Biochemist: Which surface does this 81-residue minibinder cover on the ATPase AAA-type core domain-containing protein from Helicobacter felis?

The target is: MDLMFEENLFYLWSNRIGQQSQAKSQEEIKFGIDGEYAFAYYHDNKQTLNQDLHRDMQGILDIDLELFTEKVGDGVHVTFRKSGTANPFSPFNVGAGVSYVAKILIIALSLKENDIFLIENPEIHLHPKAIANLASFFAKLIACKKIQLIIETHSAYFLHKLRHEVYKKNLASDAVRFFYKDQPNKNFEVIDIGAGGRLVNPNKEPISFPTGFLDVGLDELLEIM

The starting binder is: DPFADLNPLGILILISNEADARREARRLLRALYDEARRIFADPDDTPAEKQEKIRKLKVQILRAVADGTFDLDRFQFDPDA

Co-folded model of the target and the binder:
Amino acid sequence: MDLMFEENLFYLWSNRIGQQSQAKSQEEIKFGIDGEYAFAYYHDNKQTLNQDLHRDMQGILDIDLELFTEKVGDGVHVTFRKSGTANPFSPFNVGAGVSYVAKILIIALSLKENDIFLIENPEIHLHPKAIANLASFFAKLIACKKIQLIIETHSAYFLHKLRHEVYKKNLASDAVRFFYKDQPNKNFEVIDIGAGGRLVNPNKEPISFPTGFLDVGLDELLEIM
Amino acid sequence: DPFADLNPLGILILISNEADARREARRLLRALYDEARRIFADPDDTPAEKQEKIRKLKVQILRAVADGTFDLDRFQFDPDA
């Protein structure tokens, strides 16, 4: 679904496009809800975006890939390259998560104060460590800019990494709020992070981690924190 | 009011492990996006009025979600609340 404006409100939905070997530009739309214009937007803004994109892709994916774009007709040709090599890779010949993360980062690094960025399933095609690193990137972004991220996810790695960032005091405890639902016939429960990374309700009363959300030893993680 | 402005709340997360609940969370994000677009598209408002309406929209949706009163099919944004 292509929405005609992107001034202070940005949205990447769950069915968005990841890999593209070519991307077209659009005059009134920077990225699109499918992210289909993001690589062309990057091309037109790479003088300001290239270094930060490369750094943050490496931090999230733990792989040294740089995004390359070249003007071709009314769009751009897209490749990735490892540092120190000349051999280009098609986006379809690297992990799918590379393109999905690159598009999230292109938008996130372009946000200005008071912008709102809505993201469904940001963890798509990512290994658990990369999911945690993406959450850490979002925490850093919020610490540096007055913006709002609204994220839909099913990954407890997001939740735990944000709790850890609050514990480390890299993220203010009141900068994150969860709305949890494990069954369609129940309301969303509001969950906050209290001092020390513990889960609390909005009245700051301790709560246990919701049963049925991730069956790994989450209570053990709380004890370490 | 913990829902007013949500500043400095930087990250709001709709989290669910169940498929139908995830679909409902995505419908909620789409409703928020669609209502925000309608606010932006109104030619009679200044940019400052649009930003204030978007702030009120977030509060109304998130408060209704927190109170268990949000109904996607019946939600009407009240810019004067």

Structural biologist: Mostly a sheet. The binder's strand pairs between target strands around I151 and F179, while its first helix reaches toward the target's N-terminal region. All structures and binding outcomes here are computed, not measured.

Biochemist: Each step changes the binder and is compared with the baseline, the best design so far. In the strand, G10 hydrogen-bonds to target L149 through the backbone. How does G10A look?

Structural biologist: Unremarkable, with predicted binding about unchanged. Alanine keeps that bond, so the methyl seems tolerated. The baseline stays.

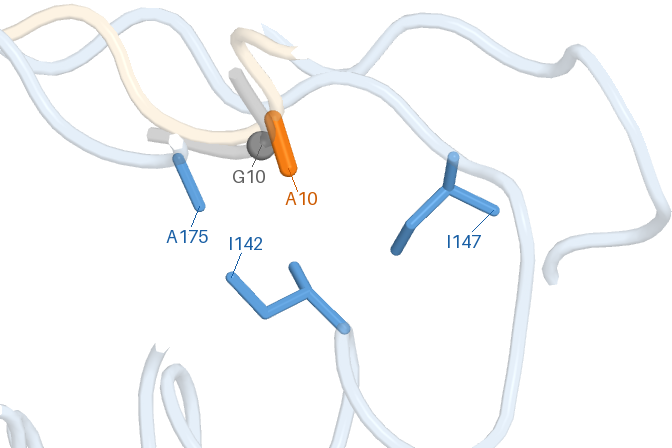
G10A near target I142, I147 and A175, with the old side chain gray, the new orange and target residues blue. The close-ups each come from a single predicted structure, whose polar contacts are dashed; the description keeps to bonds found in a majority of the models.

Biochemist: Strand residue L14 pairs with target I151 and T153 and contacts F179 and F188; loop residue G68 grazes target N187. Weaker or stronger with L14D and G68F?

Structural biologist: Far weaker, as modelled, so both are dropped. F68 reaches target F188, but D14 retains only the T153 pairing. Burying a charge is the likely problem, though neither change is isolated.

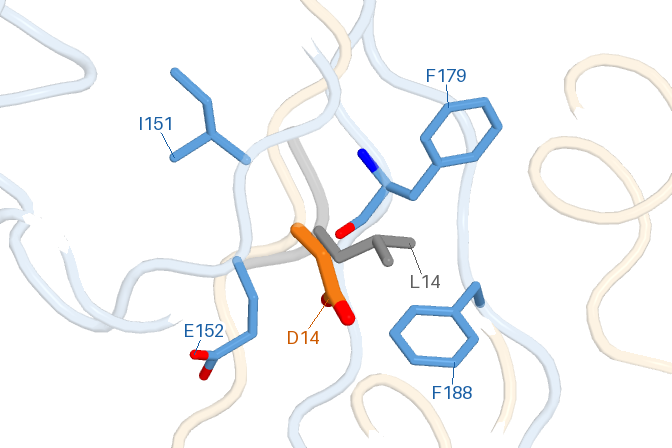
L14D near target I151, E152, F179 and F188.

Biochemist: Loop residue L9 only brushes target I147, Q148, D174 and A175, and A41 in the first helix has no steady partner. Does the binder bind better with L9N and A41R?

Structural biologist: Yes, predicted binding improves, and both enter the baseline. N9 meets target K146 and I147, and R41 forms a salt bridge with target D2. Polar residues may suit these edges, but either could be responsible.

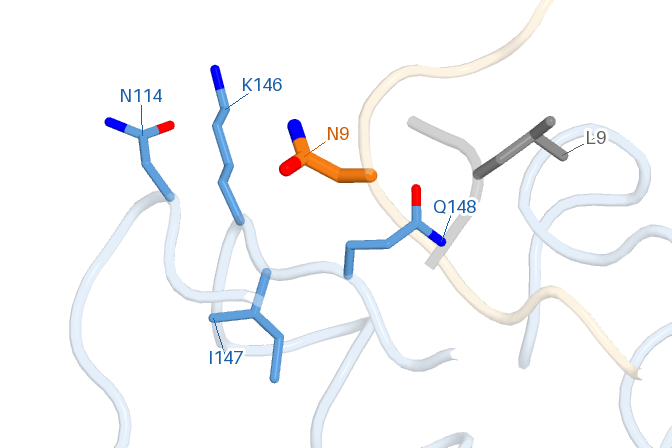
L9N near target K146, I147 and Q148, with the old binder laid onto the new pose.

Biochemist: N9 has those new neighbours, and L29 in the first helix contacts target I150. What consequence do N9L and L29Y have?

Structural biologist: Predicted binding becomes far weaker, with no reliable placement to read contacts from. The starting binder accommodated L9, so I suspect crowding by tyrosine. Neither is kept.

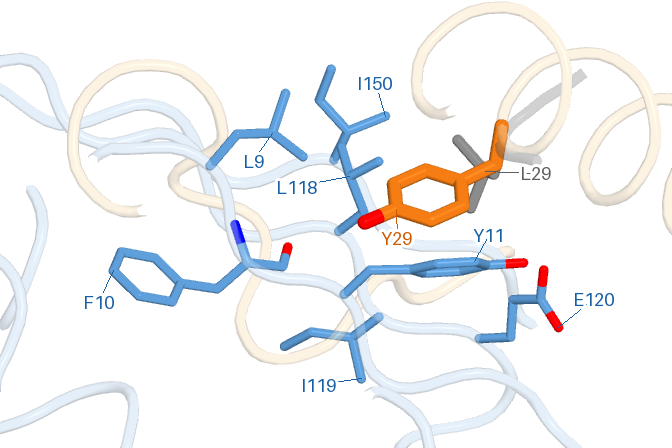
L29Y near target Y11, L118, E120 and I150, with the variant laid onto the earlier pose.

Biochemist: Strand residue I13 pairs with target R177 and F179 and touches F158, L162 and F178. I'm worried I13L might wreck binding. Should I be?

Structural biologist: No, it seems to leave predicted binding alone. Leucine keeps the pairing and trades target L162 for I151, T153 and L159. This greasy pocket apparently accepts either shape. I13 stays.

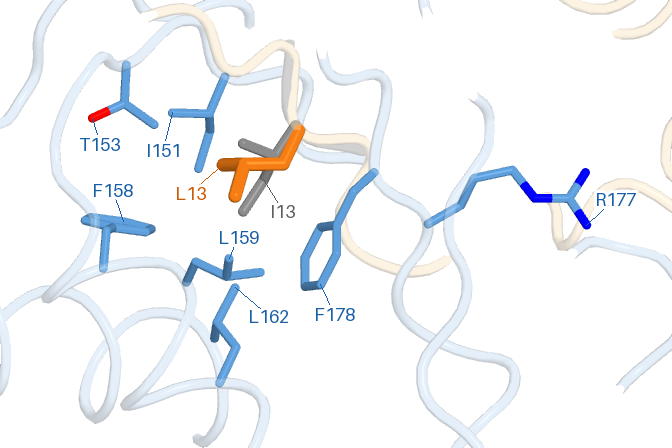
I13L near target I151, F158, L159, L162 and F178.

Biochemist: In the first helix, L28 touches target F188, and Y33 lies against target L9, Y11 and I33. How do L28E and Y33E look?

Structural biologist: Very poor; computed binding deteriorates sharply, and both are discarded. Neither glutamate finds a steady partner. Charges probably suit these hydrophobic patches badly, though I can't divide the blame.

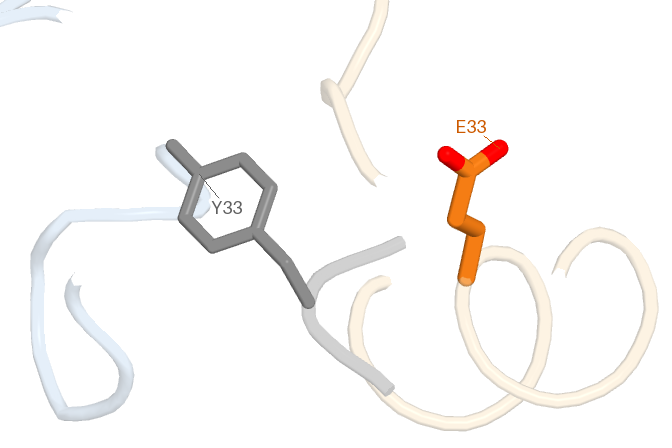
Y33E, with the old binder laid onto the new pose and no target residue close enough to draw.

Biochemist: Y33 still has those same partners. Weaker or stronger with Y33L alone?

Structural biologist: Weaker, in the prediction. Of those target residues, leucine keeps only Y11. Hydrophobicity alone seems insufficient; the ring's reach probably matters. Y33 stays.

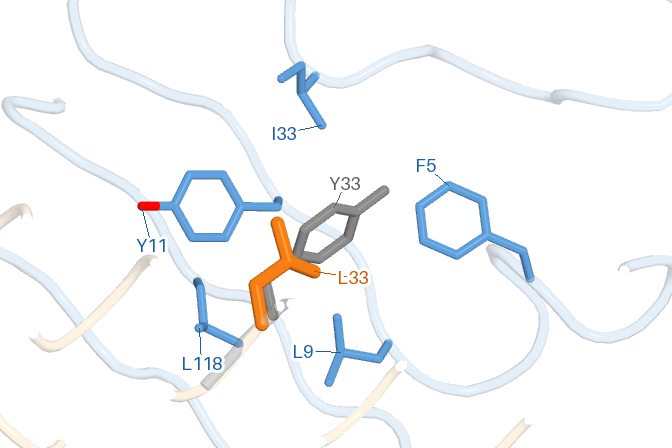
Y33L near target F5, L9, Y11 and I33.

Biochemist: A66, in the second helix, is only marginally in contact with target F179, F188 and V190. Does the binder bind better with A66N?

Structural biologist: Yes, it is expected to, and N66 joins the baseline. Its backbone hydrogen-bonds to target R177. Since that bond doesn't use the new side chain, the benefit may come from local repositioning.

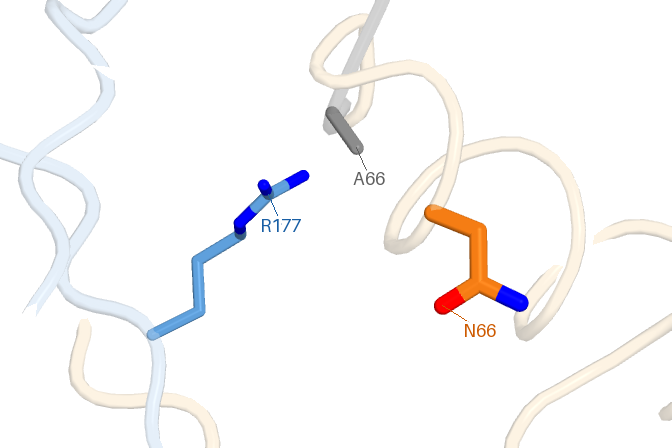
A66N near target R177, with the old binder laid onto the new pose.

Biochemist: A36, in the first helix, hardly reaches target F5 and L9. What consequence does A36Y have?

Structural biologist: Modelled binding becomes stronger, so Y36 is carried forward. It rests against both and hydrogen-bonds to the backbone of F5. Tyrosine probably fills space that alanine left empty.

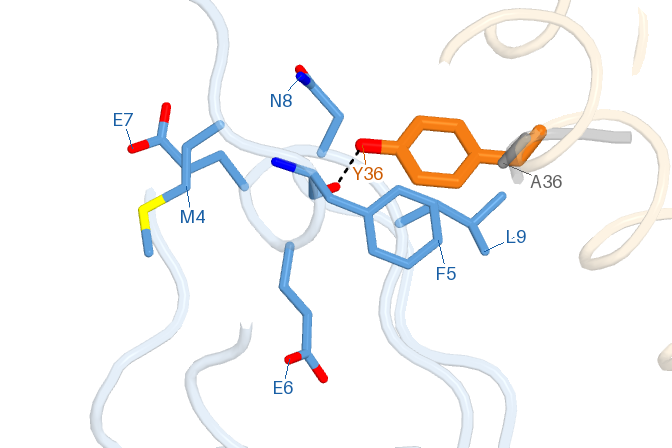
A36Y beside the target stretch from M4 to L9.

Biochemist: R55, in the second helix, has no lasting target contact. Should I worry about R55H?

Structural biologist: No, predicted binding hardly moves. Histidine finds no partner either, which probably explains it. The baseline holds.

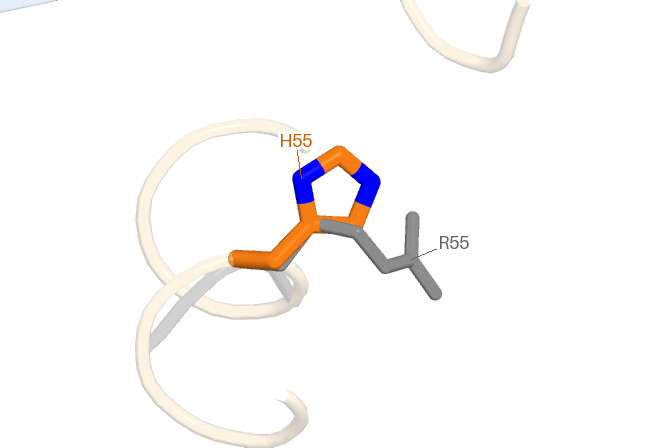
R55H, with no target residue close enough to draw.

Biochemist: Loop residue E18 touches target D182. How does E18D look?

Structural biologist: Unremarkable, with computed binding much the same. The shorter acid touches target Q183 instead, apparently an even trade. E18 stays.

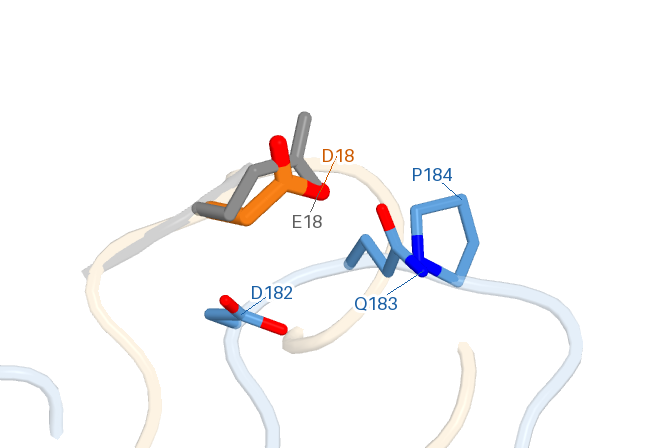
E18D near target D182, Q183 and P184.

Biochemist: Strand residue L12 pairs with target L149 and I151 and contacts I150, R177 and F179. Q51, in the second helix, touches target L3. Weaker or stronger with L12E and Q51F?

Structural biologist: Neither, by prediction, so the baseline stands. F51 has no steady partner. E12 loses target R177 but keeps I150, F179 and the backbone pairing, which may be why the charge is tolerated.

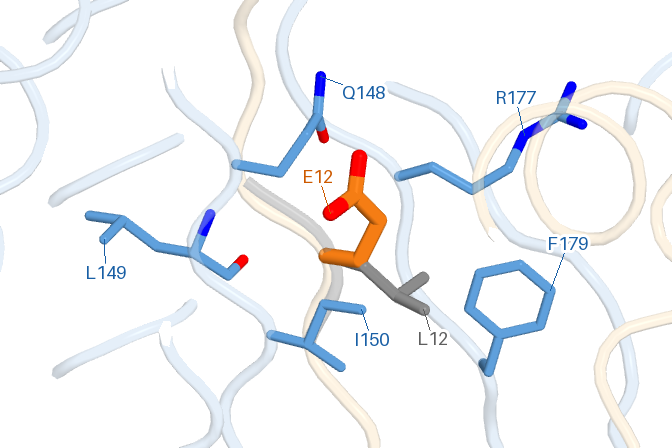
L12E near target Q148, I150, R177 and F179.

Biochemist: E24, in the first helix, forms a salt bridge with target K181, touches P184 and bonds to the N185 backbone. Does the binder bind better with E24Q?

Structural biologist: No, about the same, as modelled. Glutamine hydrogen-bonds to target K181 and the P184 backbone, so the charge seems dispensable. E24 remains.

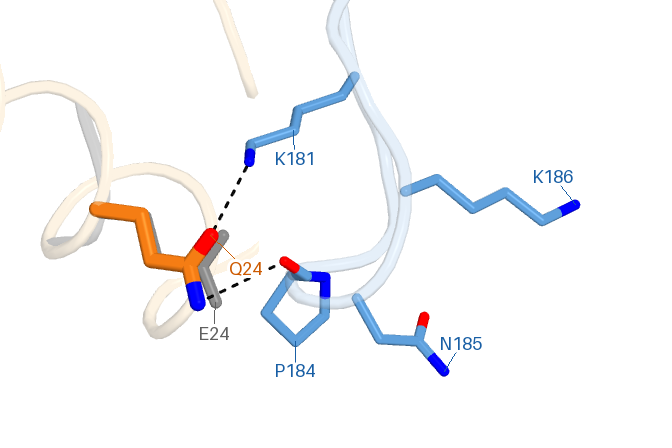
E24Q near target K181, P184 and N185.

Biochemist: L32, in the first helix, sits against target L118, and Q51 against target L3. What consequence do L32Y and Q51F have?

Structural biologist: Predicted binding becomes weaker, and neither is kept. Both rings only skim those partners, and binder Y36 loses its hydrogen bond to target F5. Tyrosine may be too bulky at 32, but the changes came together.

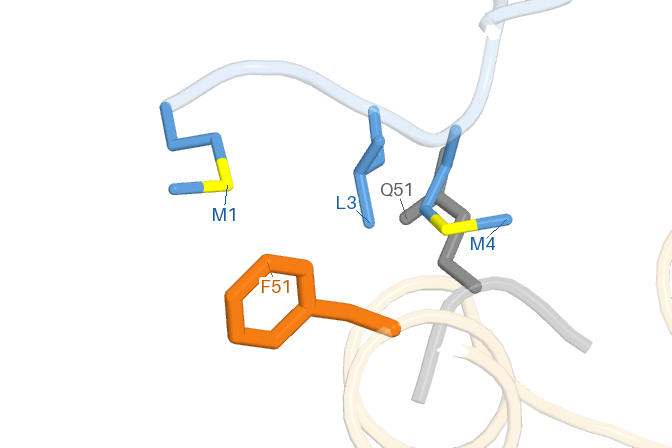
Q51F near target M1, L3 and M4.

Biochemist: Q51 still touches target L3. Should I worry about Q51F by itself?

Structural biologist: No, expected binding is essentially unchanged, although the ring only grazes L3. That points to L32Y as the previous step's main liability. Q51 stays.

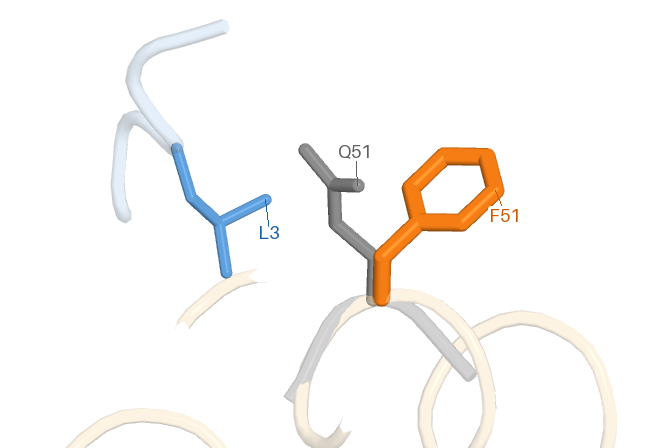
Q51F near target L3.

Biochemist: E18 touches target D182, and R55 has no steady partner. How do E18D and R55H look together?

Structural biologist: Unremarkable; predicted binding holds level, as with each alone. D18 again shifts to target Q183, and H55 remains unengaged. The baseline is unchanged.

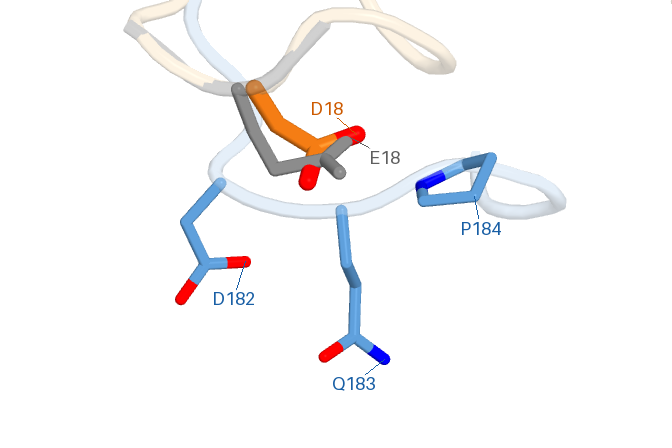
E18D near target D182, Q183 and P184.

Biochemist: Which design comes out best?

Structural biologist: The one carrying L9N, A36Y, A41R and A66N. It is predicted to bind far better than the start, with a confidently modelled interface.

Its sequence is: DPFADLNPNGILILISNEADARREARRLLRALYDEYRRIFRDPDDTPAEKQEKIRKLKVQILRAVNDGTFDLDRFQFDPDA

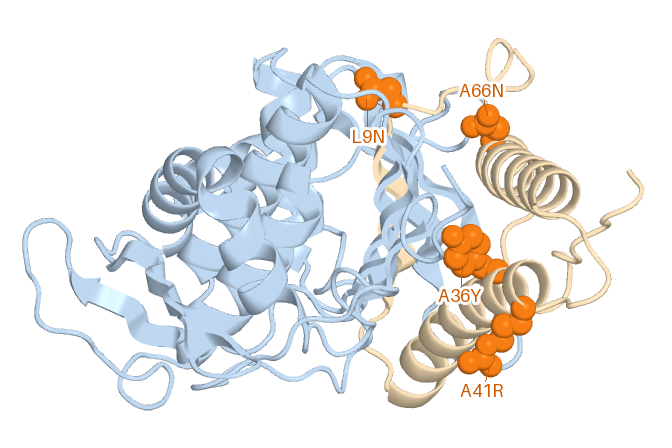
The whole final complex, with the target pale blue, the binder pale orange and side chains that differ from the start as orange spheres.

Biochemist: So what does this target want from a binder?

Structural biologist: The predictions favor a strand at binder positions 10 to 16, paired with both flanking target strands and hydrophobic at 11, 13, 14 and 15. On the first helix, they favor tyrosines at 33 and 36 against the target's N-terminal patch around F5, and leucines at 29 and 32 near target L118. Binder R22 and R26 form modelled salt bridges with target E152, though neither was varied. Asparagine is favored at 66, as is N9 together with R41.

Binder positions 12, 18, 24, 51 and 55 look tolerant of the changes tried. The predictions argue against shrinking Y33 and, less certainly because those changes came in pairs, against acids at 14, 28 or 33 and bulky rings at 29 or 32.